Client: The target is a DUF4926 domain-containing protein from Desulfosporosinus acididurans, or possibly one domain of it. The site lies mostly on strands, with some loop residues.

Target sequence: MGIREFDVVEITKDVVVKSDGVVITYAPGTRAAVLEVFQPPLRYLIEFVSSDGSDVNQALVGPLDVKLVQ

Starting minibinder: SELERRGERLMRRIREYVEYGGDRAAMISNIRYVLLRLISEGNLSLLREMLEFLREVAPELAENFPDFYEYVKQN

Structure prediction before any mutation:
């Protein structure tokens, strides 16, 4: 019905990740893989997918922060 | 168990990927996450099963996980 594990999503808002003291902001439209679905409350662990194989980062986001990709 | 059911769902998604395509990077991310979970929980039996499945069904994807094949060989 909604977003499930293993789905591909796009973020709809900026998502800020801090890794090793480096702050990275992912812009809306960035694609991510849904690694896990948590509830309650409904939250998604996502991993940003990079076409160039750079460092991958994970974020915990809410349902309003992502949308399903066709 | 929950992890076993999750592994079954992942195997179905891998078959769908092979048949219909999809986002390769996302598929690799999901496979790696589940394989790491299996190692963390000590489920070597299912880990071996999933790695065998991957080689049989999606050998191109399996090429991305040589470290996991090495791990099961040594354990």
């Amino acid at each position: 019905m909604g977003i499930r594990e293993f789905d591909v999503v796009e973020i709809t808002k900026d998502v800020v990740v801090k890794s090793d003291g480096v702050v990275i902001t992912y812009a809306p439209g960035t694609r991510a893989a849904v690694l896990e679905v948590f509830q309650p409350p409904l939250r998604y662990l996502i991993e940003f997918v990079s076409s160039d194989g750079s460092d991958v980062n994970q974020a915990l986001v809410g349902p309003l922060d992502v949308k399903l990709v066709q | 168990s929950e992890l076993e059911r999750r592994g079954e769902r992942l195997m179905r998604r891998i078959r769908e990927y092979v048949e219909y395509g999809g986002d390769r990077a996302a598929m690799i991310s999901n496979i790696r996450y589940v394989l790491l979970r299996l190692i963390s929980e000590g489920n070597l039996s299912l880990l071996r099963e999933m790695l065998e499945f991957l080689r049989e069904v999606a050998p191109e994807l399996a090429e991305n996980f040589p470290d996991f094949y090495e791990y099961v060989k040594q354990n």

Consultant: The site offers the hydrophobic F6, V8, A33, L35, L45 and V49, alongside the acidic E5, E36 and E47. Every structure and binding verdict here comes from computation, not experiment.

Client: What does changing the binder's L to R at position 10 do?

Consultant: L10, in helix 1, rests against the target's F6. Predicted affinity falls sharply, and no reliable pose emerges. A charged group probably suits this hydrophobic contact badly. The starting design remains our baseline, the best so far.

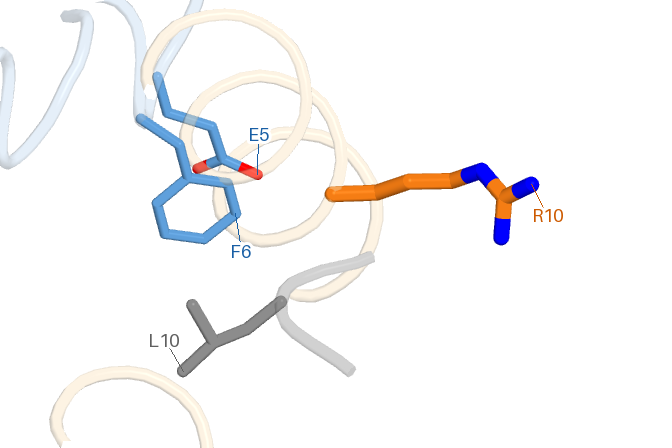
L to R at position 10, with the old side chain gray, the new one orange, and target E5 and F6 blue. These views use one predicted model apiece and draw its polar contacts as dashes; the discussion ignores those that don't recur across predictions.

Client: And L to N at position 10, against the same ring?

Consultant: This mutant ranks far worse, with no dependable placement. Asparagine is neutral but short and polar, so avoiding charge seems insufficient.

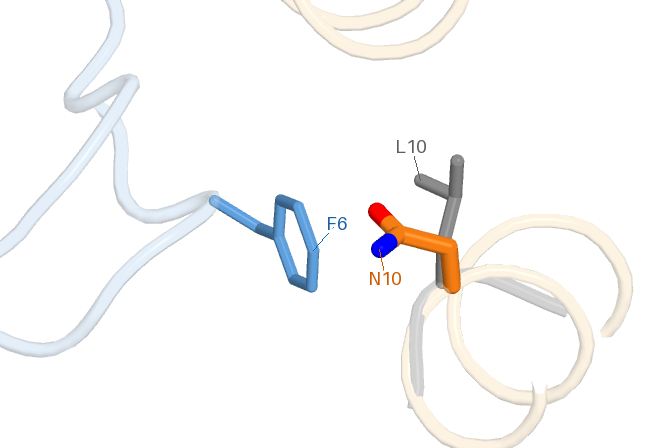
L to N at position 10, beside target F6.

Client: What about S to T at position 29?

Consultant: S29, in helix 2, only grazes target A33, L35, E47 and V49. The mutant is a poorer predicted binder, and its pose is uncertain. There may be little room for the added methyl.

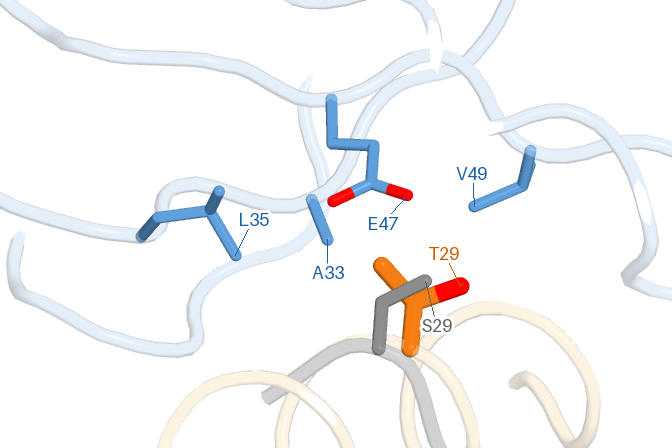
S to T at position 29, with target A33, L35, E47 and V49.

Client: How does R to G at position 13 fare?

Consultant: R13, in helix 1, lies against target F6, hydrogen-bonds to the backbone of E5 and F6, and forms a salt bridge with D7, though near the positive R4. The predicted effect is strongly negative, leaving no trustworthy pose. Glycine removes the side chain and may also loosen the helix.

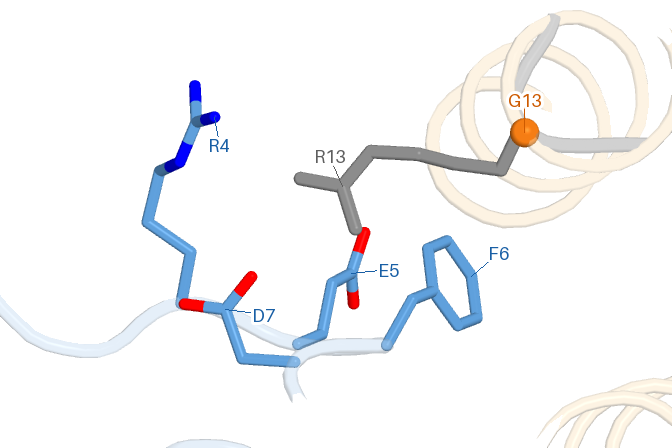
R to G at position 13, with target R4, E5, F6 and D7.

Client: And A to Y at position 26?

Consultant: A26, in helix 2, sits against target A33. Predicted affinity is much lower, and the binding geometry is unresolved. Tyrosine is probably too bulky for so close an approach.

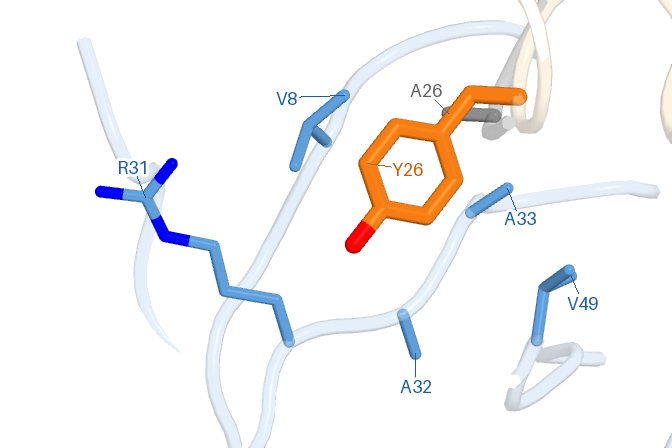
A to Y at position 26, with target V8, R31, A33 and V49.

Client: What about L to Q at position 10, the leucine on target F6?

Consultant: It is a far poorer predicted binder, without a convincing pose. Glutamine has more reach than asparagine, but its amide presumably cannot replace a hydrocarbon surface.

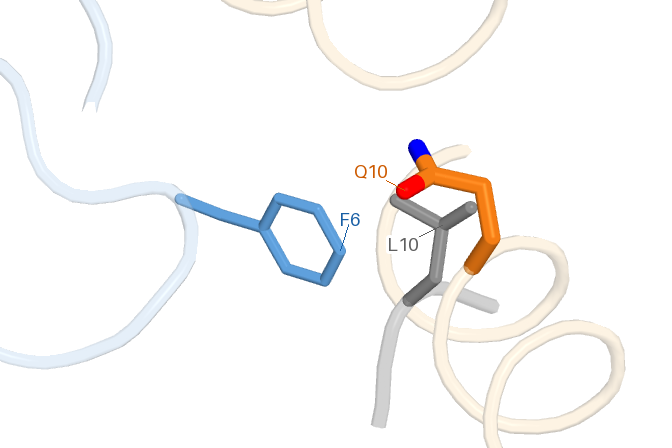
L to Q at position 10, beside target F6.

Client: And R to H at position 13, replacing the arginine that meets target E5, F6 and D7?

Consultant: Predicted affinity rises, making this the baseline. H13 keeps only the contact with F6, which binder R9 now touches too, while binder D23 loses its salt bridge to target R31. Histidine may help by covering the ring without bringing a full positive charge near target R4.

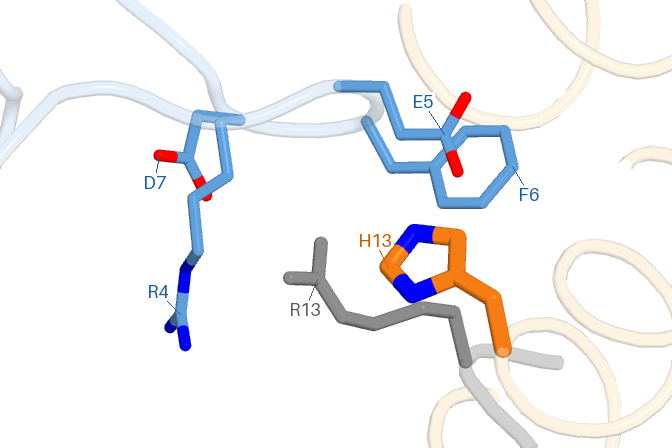
R to H at position 13, with target R4, E5, F6 and D7.

Client: What happens with N to Y at position 30?

Consultant: N30, in helix 2, also leans on target F6. The mutant ranks much worse. Tyrosine touches target F6 and A33 and hydrogen-bonds to the backbone of F6 and D7, but binder R9, D23 and A26 lose their respective contacts with target F6, V8 and A33. Its bulk may push those neighbours away.

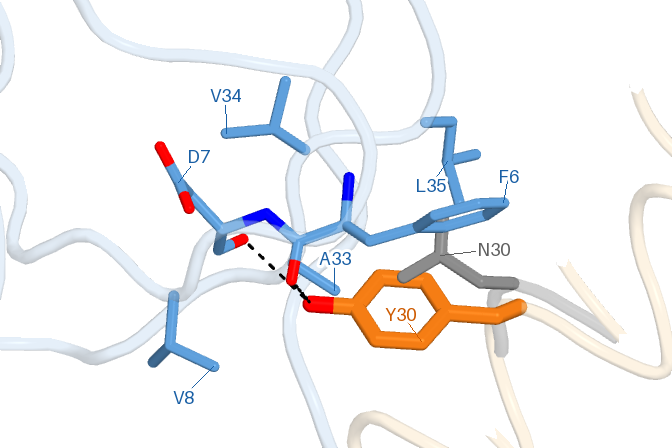
N to Y at position 30, with target F6, D7, V8 and A33.

Client: And R to E at position 9?

Consultant: R9, in helix 1, lies against target E5 and F6, forming a salt bridge with E5. Predicted affinity falls steeply, and placement becomes unreliable. Attraction to E5 probably turns into repulsion.

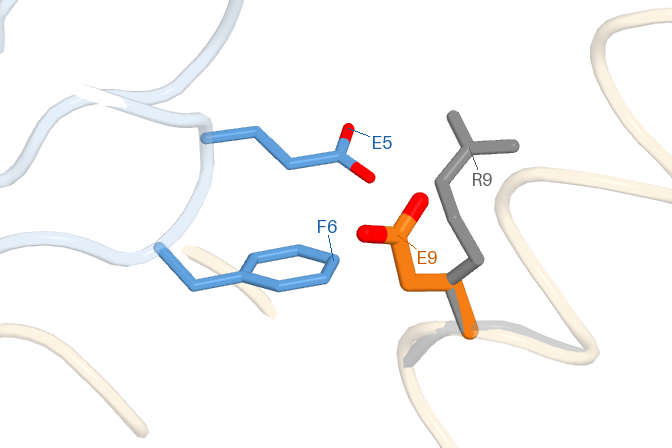
R to E at position 9, with target E5 and F6.

Client: How about R to K at position 6?

Consultant: R6, in helix 1, pairs with the charges of target E5 and E36 and rests on E36. The predicted effect is positive, so K6 joins H13 in the baseline. Lysine keeps both salt bridges, touches target F6 and hydrogen-bonds to the backbone of L35, perhaps because its smaller tip fits better. Binder D23 regains its bridge to target R31 and binder Y33 settles against E36, while binder R9 leaves F6.

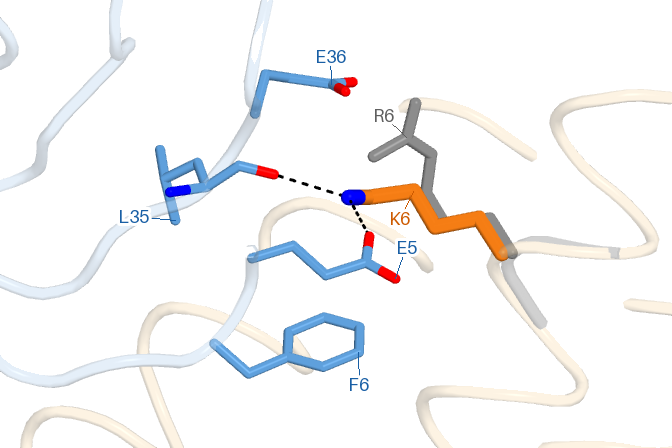
R to K at position 6, with target E5, F6, L35 and E36.

Client: What of R to N at position 9, currently salt-bridged to target E5?

Consultant: Predicted affinity is far lower. Asparagine hydrogen-bonds to E5 and touches target F6. Binder R5 picks up a bridge to E5, and binder H13 and N30 bond to the F6 backbone, but binder S29 loses its packing against target E47. The gains apparently cannot replace a long, positive side chain here.

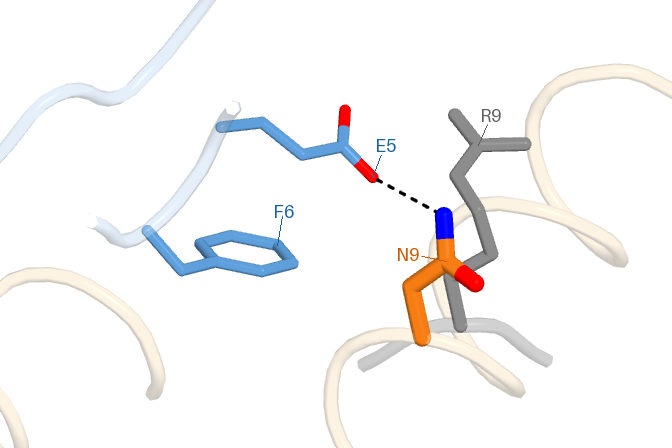
R to N at position 9, with target E5 and F6.

Client: And R to Q at position 32?

Consultant: R32, in helix 2, merely brushes target E47. The mutant ranks far worse and has no settled pose. So light a contact doesn't explain that, though longer-range attraction to the acidic site may matter.

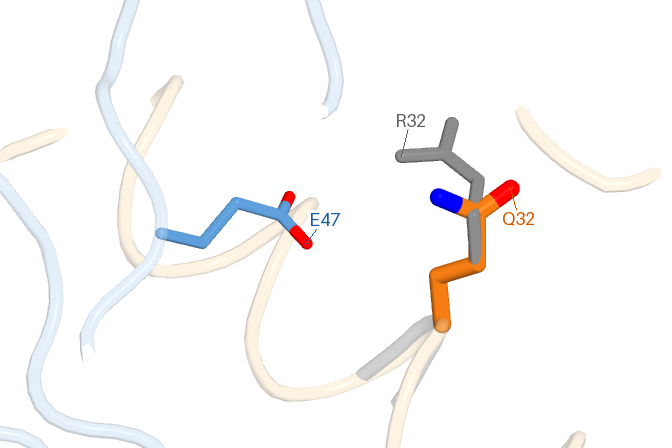
R to Q at position 32, beside target E47.

Client: What about A to V at position 26, opposite target A33?

Consultant: Predicted affinity falls. Valine reaches target V8 and V49 as well as A33, and other binder residues gain contacts with F6, yet binder S29 stops packing against target E47. Extra bulk may shift how helix 2 sits.

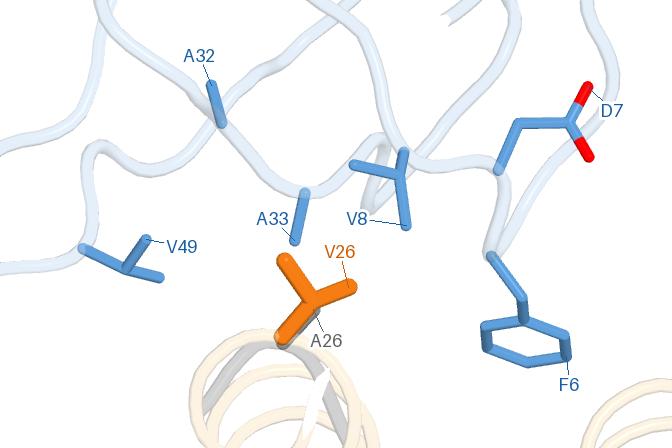
A to V at position 26, with target F6, V8, A33 and V49.

Client: And R to F at position 9, the partner of target E5?

Consultant: This is a much poorer predicted binder, with no clear docking arrangement. Like glutamate and asparagine, phenylalanine lacks positive charge, which is the likely common cause.

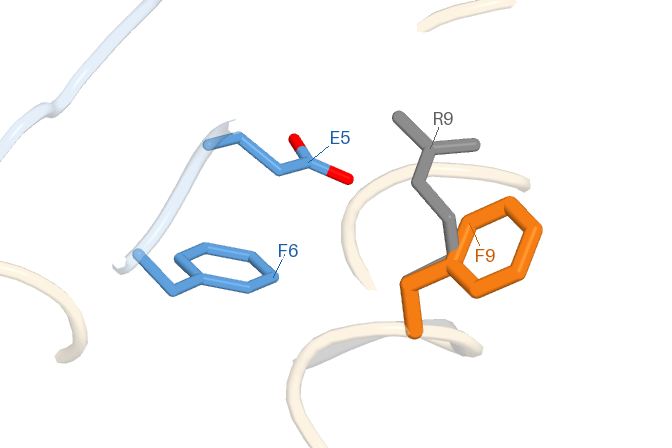
R to F at position 9, with target E5 and F6.

Client: How does L to I at position 10 do against target F6?

Consultant: The predicted effect is heavily negative, and the pose is doubtful. Isoleucine is hydrophobic too but branches nearer the backbone, so leucine's shape or helix preference seems to matter as well.

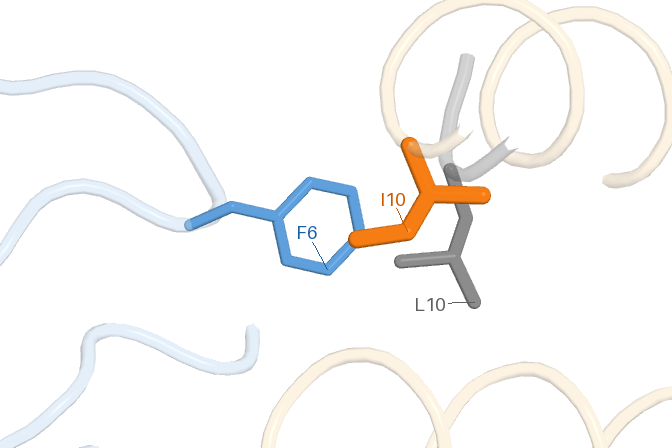
L to I at position 10, beside target F6.

Client: And R to S at position 32, at the fringe of target E47?

Consultant: Predicted affinity falls a long way, with no credible pose. The contacts again offer little explanation, but both changes here remove a positive charge.

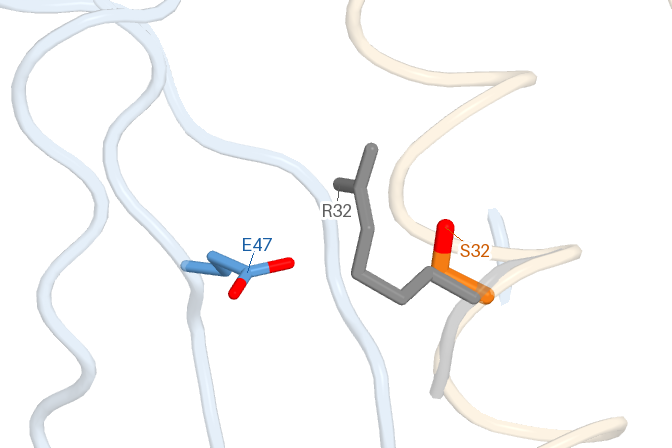
R to S at position 32, beside target E47.

Client: What about H to K at position 13, where histidine touches target F6?

Consultant: Predicted affinity is about unchanged, so H13 stays. Lysine keeps the F6 contact and adds a salt bridge to target D7. However, binder R9 nears target R4 and loses its bridge to target E5, which instead pairs with binder R5 and lies near the like-charged binder E2. These shifts may cancel out.

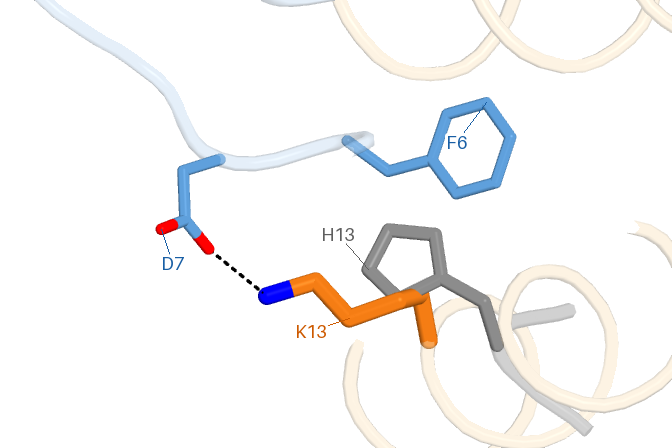
H to K at position 13, with target F6 and D7.

Client: And S to A at position 29?

Consultant: In the baseline, S29 touches target E47 and hydrogen-bonds to it. The mutant ranks better and is kept. Alanine retains the contact without the bond, and binder R9 returns to target F6. Given the threonine result, a small, helix-favoring side chain probably matters more than a hydroxyl.

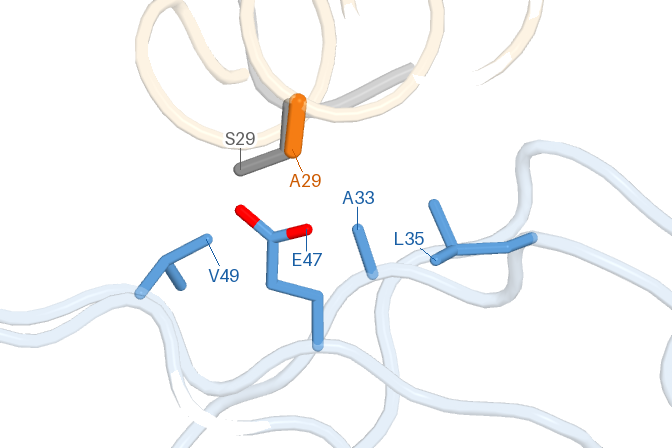
S to A at position 29, with target A33, L35, E47 and V49.

Client: Which design is best overall?

Consultant: The one carrying K6, H13 and A29, which ranks far better than the start and has a confidently predicted interface: SELERKGERLMRHIREYVEYGGDRAAMIANIRYVLLRLISEGNLSLLREMLEFLREVAPELAENFPDFYEYVKQN

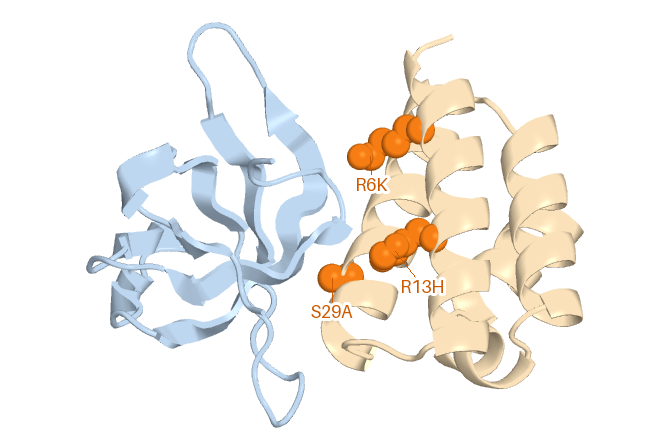
The final complex, with the target pale blue, the binder pale orange, and side chains that differ from the start as orange spheres.

Client: So what does this target want from a binder?

Consultant: The predictions favor surrounding target F6 with leucine at binder position 10, histidine or lysine at 13, and asparagine rather than tyrosine at 30. They also favor positive charge facing the acids: binder K6 for target E5 and E36, binder R9 for E5, and, for less obvious reasons, binder R32. Alanine is preferred at 26 and 29.

Binder Y33 covers target L35, E36 and L45, binder R37 pairs with E36, and binder D23 and A25 touch target V8 and V49, though no mutant tests these positions. The predictions argue against glycine at 13, polar or beta-branched residues at 10, losing the charge at 9 or 32, and extra bulk at 26, 29 or 30, even when it adds contacts.